# Replacing residues in a minibinder against reverse gyrase

A phenylalanine in a loop, next to a hydrophobic stretch of helix, was the landmark of this binding site. It belonged to the target, the helicase ATP-binding domain of reverse gyrase subunit B from Nanoarchaeum equitans.

Target sequence: FIRAYKGYSFSIIAPTGMGKTTFALVNALYWGKKGKKVYIIVPTRTLVKQLYEKINVFAERVGFDNIIVAYYGNNKQKKEAKELIKDGAFSILITSNQFLSRNFDLLKNNYFDIIFADDVDSIMKSSKNIDRILYLLGFSETTIEKAMQLIKLKISGKDLE

Starting minibinder, 63 residues: MRPLFVINFTREAAIEILEYVRRRQRREGRLTPELERFFRDKIARLARGEIPDGFLVIPGPER

However believable they look, all structures and binding effects described here were computed, and none was measured.

The binder's first strand paired with the target's backbone around Ile115 and Ala117. Its first helix ran from target Val120 and Met124 to the landmark Phe139, while its second strand lay against target Phe10, Lys20 and Phe23. A script chose replacements in the binder and applied them to the template, meaning the best design so far, against which each new design was judged.

## Glu34→Asp/Phe38→Trp

Glu34→Asp/Phe38→Trp left predicted binding about the same. Neither original residue, both in the second helix, had touched the target consistently. Aspartate now reached target Tyr8, while tryptophan lay against target Tyr8 and Ser9 and hydrogen-bonded to the Tyr8 backbone. The extra contacts brought no clear benefit, so the starting design remained the template.

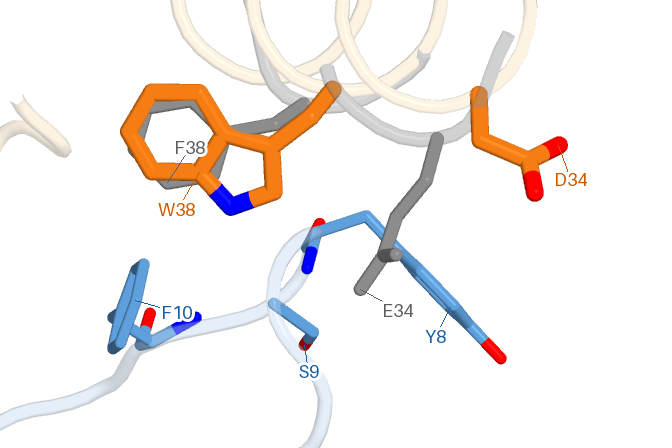
Glu34→Asp and Phe38→Trp are shown with old side chains in gray, new ones in orange, and target Tyr8, Ser9 and Phe10 in blue. Dashes in these pictures mark polar contacts in a single prediction; a bond that most other predictions lack is treated as absent in the text.

## Ala13→Arg/Pro61→Ala

The predicted effect of Ala13→Arg/Pro61→Ala was negative. Arginine in the first helix formed a salt bridge with target Asp121, but alanine in the tail lost proline's contacts with target Leu137, Gly138 and Phe139. Losing that rigid, nonpolar ring may have outweighed the new charge pair.

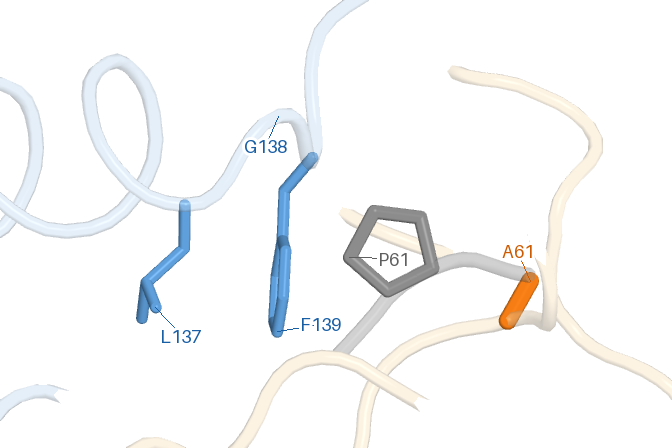
Pro61→Ala is shown beside target Leu137, Gly138 and Phe139.

## Phe5→Leu/Phe55→Tyr/Val57→Pro

Phe5→Leu/Phe55→Tyr/Val57→Pro was computed to be highly unfavorable. The binder could no longer be placed reliably, leaving its new contacts unknown. All three original strand residues had touched the target, with Val57 against target Phe10 and Ser11. Proline lacks a backbone NH and often disrupts strands, which made it a plausible suspect.

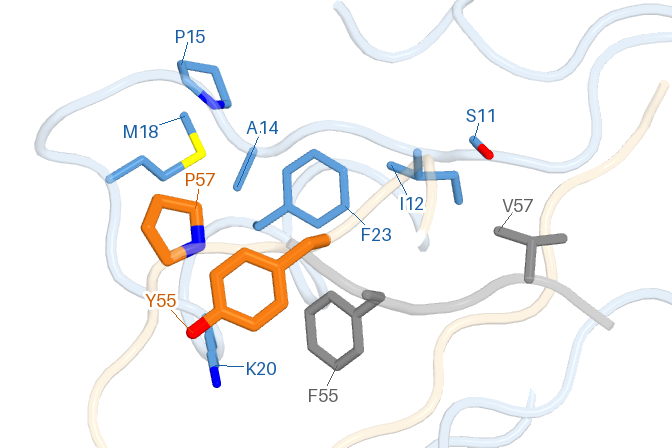
Phe55→Tyr and Val57→Pro are overlaid on the template's pose near target Ser11, Lys20 and Phe23.

## Phe5→Gly/Ile17→Val

With Phe5→Gly/Ile17→Val, predicted binding was far weaker, and no dependable pose emerged. Binder Phe5 had rested against target Ala117, Ile133 and Leu137, and binder Ile17 against target Val120 and Met124. Both replacements removed nonpolar bulk, and glycine may also have loosened the first strand.

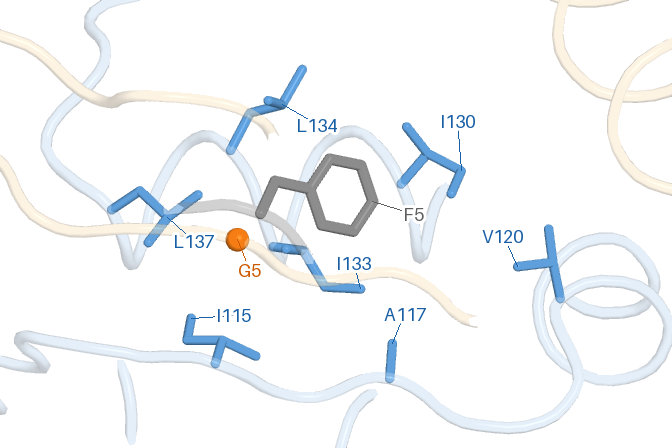
Phe5→Gly is shown among target Ala117, Ile133 and Leu137.

## Phe9→Leu/Glu16→Ile/Val21→Tyr

The modelled interface deteriorated sharply under Phe9→Leu/Glu16→Ile/Val21→Tyr, leaving the binder's placement uncertain. Binder Phe9 and Glu16 had only grazed target Val120 and Met124, respectively, while binder Val21 had met target Leu134. Tyrosine might have crowded that helix face, but the cause remained unresolved.

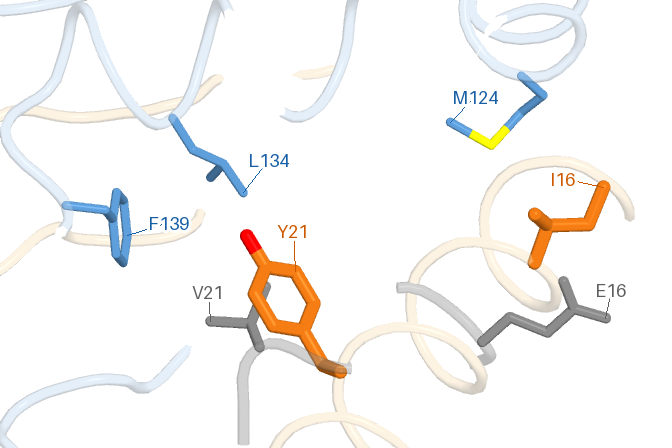
Glu16→Ile and Val21→Tyr appear with target Met124, Leu134 and Phe139.

## Ala14→Gly/Gly60→Met

Ala14→Gly/Gly60→Met was computed to be favorable and became the template. Position 14 made no lasting target contact in either form. In the tail, glycine had merely brushed target Phe139, whereas methionine settled against target Leu137 and Phe139. Its flexible, nonpolar chain probably suited that patch, although the replacements were not tested separately. Binder Arg30 also gained a hydrogen bond to the backbone of target Gly138.

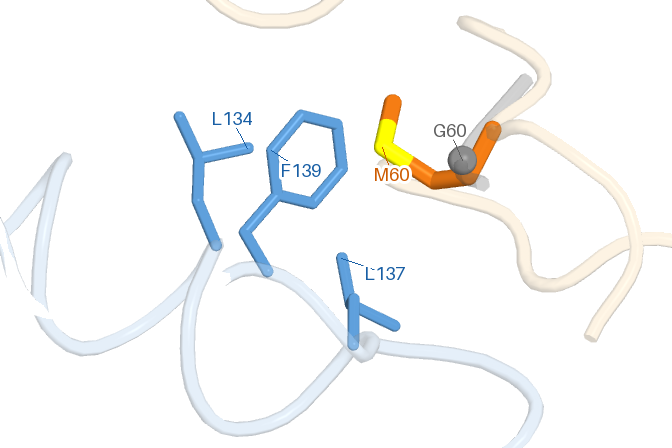
Gly60→Met is shown beside target Leu134, Leu137 and Phe139.

## Tyr20→Phe/Phe38→Ser

Tyr20→Phe/Phe38→Ser had a strongly negative predicted effect. Without its hydroxyl, the first-helix ring lost its hydrogen bond to target Asp131 and exchanged contact with target Leu134 for Ser127. Serine gave up the contact that binder Phe38 had by now made with target Tyr8. Either loss could have mattered.

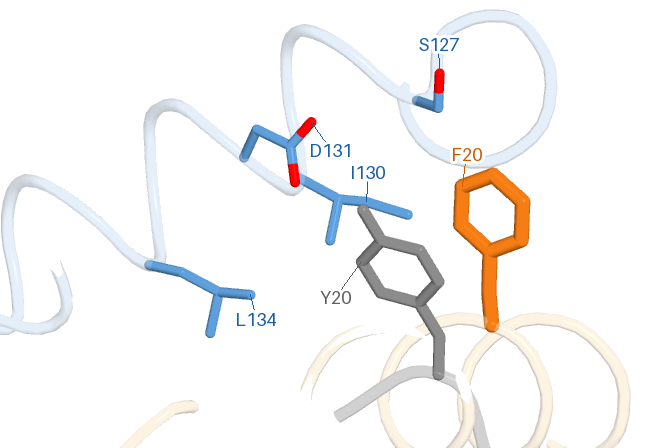
Tyr20→Phe appears with target Ser127, Ile130, Asp131 and Leu134.

## Val6→Phe/Arg63→Leu

Predicted binding was much weaker after Val6→Phe/Arg63→Leu, with no trustworthy pose. Binder Val6 had paired with the backbone of target Ile115 and Ala117 and touched target Phe116, where a large ring may not have fitted. The terminal arginine, replaced at the same time, had leaned on target Tyr111 and hydrogen-bonded to the backbone of target Phe112.

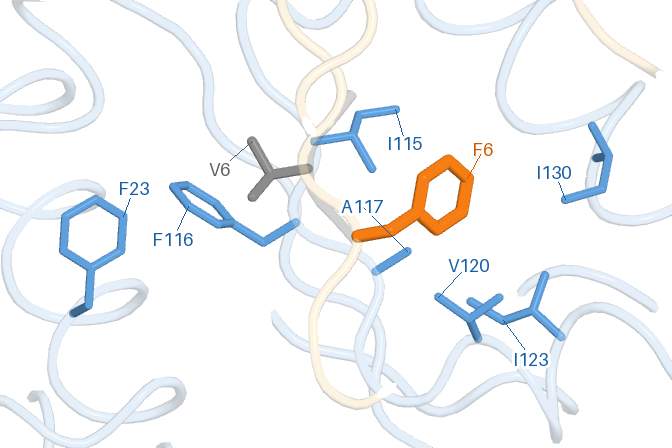
Val6→Phe is shown near target Ile115, Phe116 and Ala117.

## Ala13→Thr/Arg27→Glu/Val57→Ala

The modelled interface improved with Ala13→Thr/Arg27→Glu/Val57→Ala, and all three replacements entered the template. Threonine kept alanine's contact with target Val120 and added a hydrogen bond to target Asp121, a possible source of the gain. Position 27 stayed clear of the target, and alanine at 57 still reached target Phe10 and Ile12.

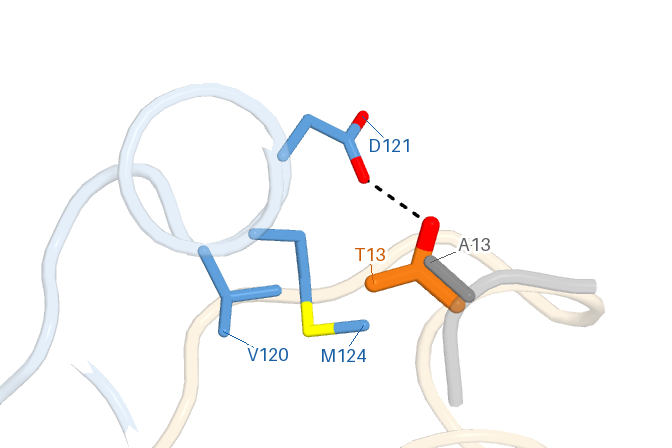
Ala13→Thr appears with target Val120, Asp121 and Met124.

## Lys42→Ser/Phe55→Tyr

The predicted effect of Lys42→Ser/Phe55→Tyr was roughly neutral, so the template stood. Serine in the second helix lost lysine's hydrogen bond to target Ser11. Tyrosine stayed against target Lys20 and Phe23 and added a hydrogen bond to the Lys20 backbone. The changes may have cancelled, or both mattered little.

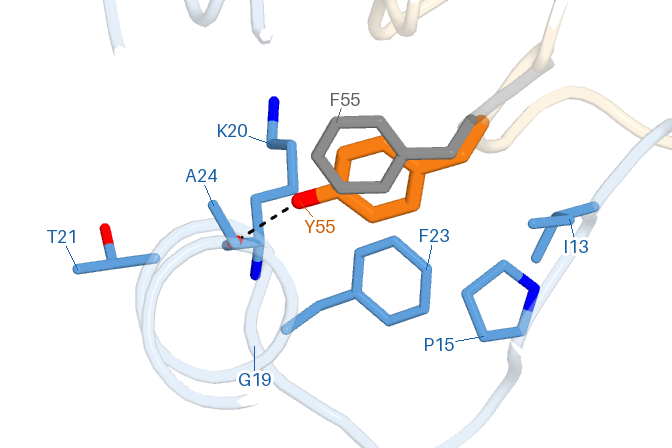
Phe55→Tyr is shown beside target Lys20 and Phe23.

## Tyr20→Lys/Arg30→His/Arg63→Ile

Tyr20→Lys/Arg30→His/Arg63→Ile was computed to be very unfavorable. Lysine still touched target Ile130 but lost target Leu134 and Asp131, despite a charge that might have suited the aspartate. Replacing the loop arginines removed hydrogen bonds to the target backbone at Gly138, Phe112 and Leu136. The cost was plausibly shared among these losses.

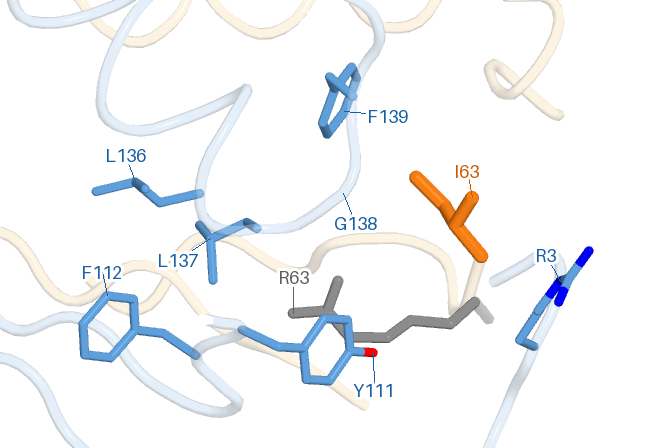
Arg63→Ile appears with target Tyr111, Phe112 and Leu136.

## Val21→Leu/Glu28→Ile

Val21→Leu/Glu28→Ile made predicted binding far weaker. Leucine sat more firmly against target Leu134, and isoleucine touched target Phe139, Thr143 and Ala147. However, glutamate's hydrogen bonds to the side chain and backbone of target Ser140 disappeared. Added nonpolar contact apparently could not substitute for this polar anchor on the first helix.

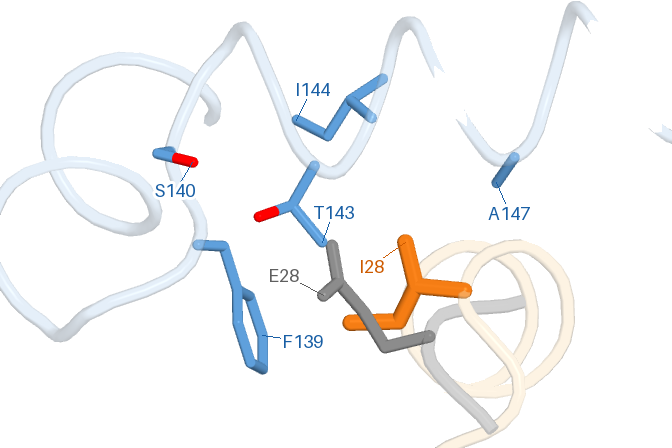
Glu28→Ile is shown near target Phe139, Ser140, Thr143 and Ala147.

## Leu4→Val/Glu16→Ile

For Leu4→Val/Glu16→Ile, the predicted effect was strongly negative, and the pose was unreliable. Binder Leu4 had joined the strand pairing and touched target Phe10 and Ile114, which shorter valine might have missed. Glu16 had scarcely reached target Met124, yet both designs carrying isoleucine there fared badly, for reasons the contacts did not reveal.

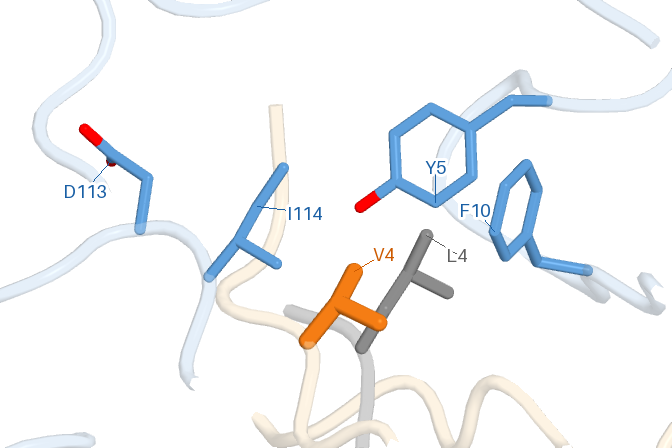
Leu4→Val appears with target Tyr5, Phe10, Asp113 and Ile114.

## Asn8→Leu/Ala57→Val

Under Asn8→Leu/Ala57→Val, the modelled interface deteriorated greatly and the binder shifted. Asparagine in the first strand had hydrogen-bonded to target Lys20 and the backbone of target Asp118, which leucine's side chain could not do. Backbone pairing with target Val120 also went. Valine at 57 lost target Phe10, but earlier templates had tolerated it, making position 8 the likelier cause.

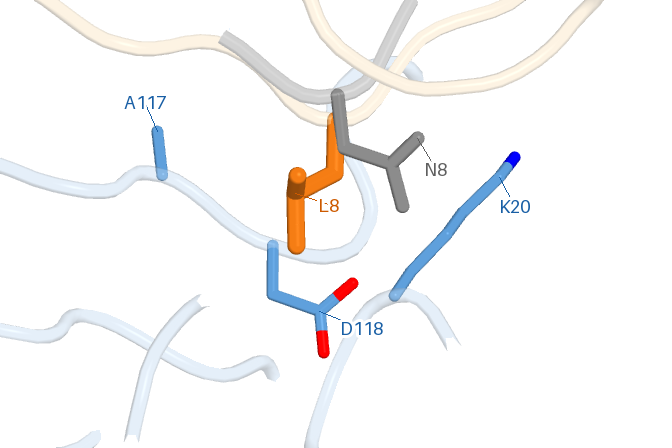
Asn8→Leu is shown beside target Lys20, Ala117 and Asp118.

## Asn8→His/Ile58→Val

Asn8→His/Ile58→Val was computed to be highly unfavorable. Histidine, although polar, lost the same hydrogen bonds as leucine, while position 58 had no regular target contact before or after. This suggested that the site needed the particular size and geometry of asparagine's amide.

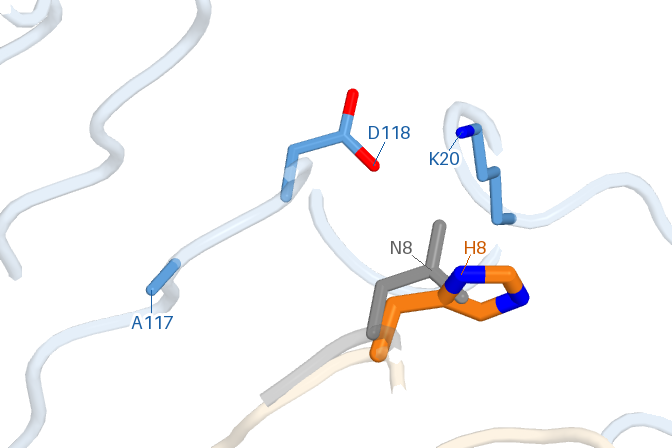
Asn8→His appears with target Lys20, Ala117 and Asp118.

## Phe5→Leu/Gln25→Tyr

Predicted binding was stronger with Phe5→Leu/Gln25→Tyr, which became the template. Leucine kept target Ile133 and Leu137 while trading target Ala117 and Ile130 for Ile115. Tyrosine, like glutamine, lay against target Phe139, perhaps offering it a better, aromatic partner. Neither replacement could be credited alone.

Leucine's success here pointed further toward Val57→Pro as the problem in the earlier design containing both. Binder Thr13 also lost its hydrogen bond to target Asp121, so that bond seemed dispensable.

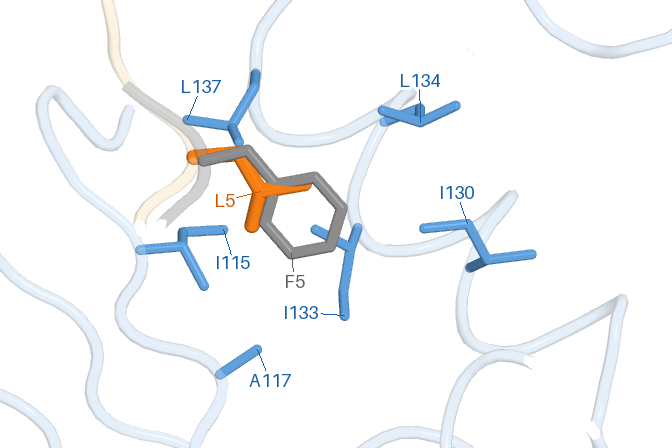
Phe5→Leu is shown among target Ile115, Ile133 and Leu137.

## Leu4→Ile/Leu56→Trp

Leu4→Ile/Leu56→Trp had a negative predicted effect. Isoleucine preserved its backbone pairing but touched target Ile114 instead of Tyr5. In the second strand, tryptophan only skimmed target Ile12, as leucine had target Phe10. Binder Asn8 lost its backbone hydrogen bond to target Ala117, hinting at disturbed strand pairing.

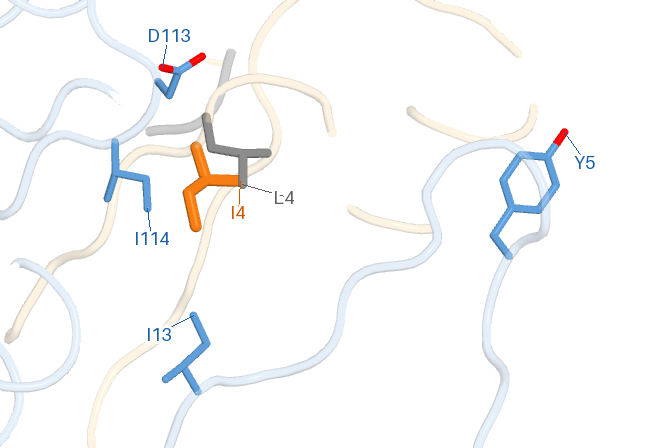
Leu4→Ile appears with target Tyr5, Asp113 and Ile114.

## Met1→Glu/Leu4→Val/Pro59→Tyr

With Met1→Glu/Leu4→Val/Pro59→Tyr, the modelled interface deteriorated severely. Glutamate abandoned methionine's contacts with target Trp31 and Ile114 and hardly reached target Lys36. Valine kept the backbone pairing but lost target Tyr5. Tyrosine retained proline's contact with target Tyr8 and hydrogen-bonded to the backbone of target Gly7, apparently too little to offset the lost nonpolar packing.

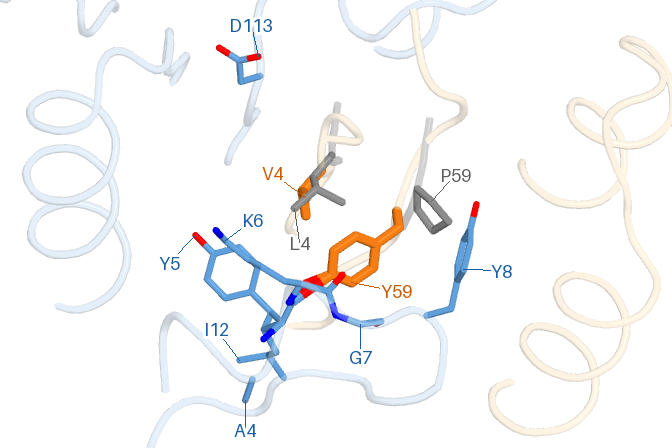
Leu4→Val and Pro59→Tyr are shown near target Tyr5, Gly7, Tyr8 and Asp113.

## The final design

The best design carried Phe5→Leu/Ala13→Thr/Ala14→Gly/Gln25→Tyr/Arg27→Glu/Val57→Ala/Gly60→Met. Its predicted binding was far stronger than the starting design's, and its interface was modelled with confidence.

Final sequence: MRPLLVINFTRETGIEILEYVRRRYREEGRLTPELERFFRDKIARLARGEIPDGFLAIPMPER

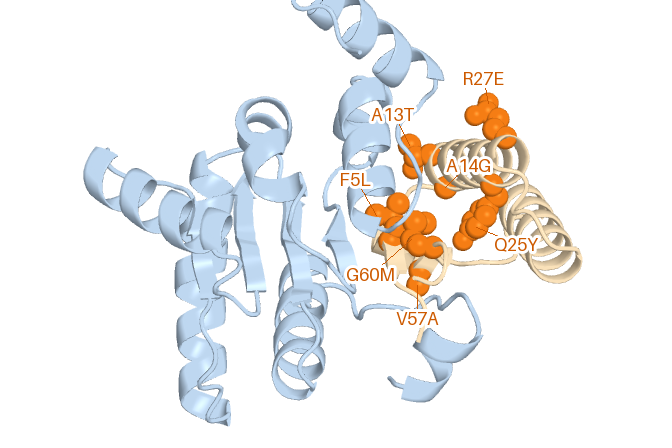
The whole final complex is shown with the target in pale blue, the binder in pale orange, and side chains that differ from the start as orange spheres.

## What this target wanted from a binder

The predictions favored a first strand paired with the target's backbone, carrying leucine at binder positions 4 and 5, compact valine at 6, and asparagine at 8 beside target Lys20 and Asp118. Along the first helix, they favored nonpolar Ile17 together with specific polar partners: binder Tyr20 and Arg24 for target Asp131, and binder Glu28 for target Ser140. Around target Phe139, the best design gathered aromatic and nonpolar side chains, namely Val21, Tyr25, Met60 and Pro61.

Because replacements always came in groups, the lessons for single positions remained inferences. The predictions disfavored designs with glycine at 5, proline at 57, a β-branched residue at 4, a large ring at 6 or isoleucine at 16, as well as those that replaced Met1, Pro61 or Arg63. Every design that removed the side-chain hydrogen bonds of binder Asn8, Tyr20 or Glu28 was predicted to bind far more weakly, even when it gained other contacts.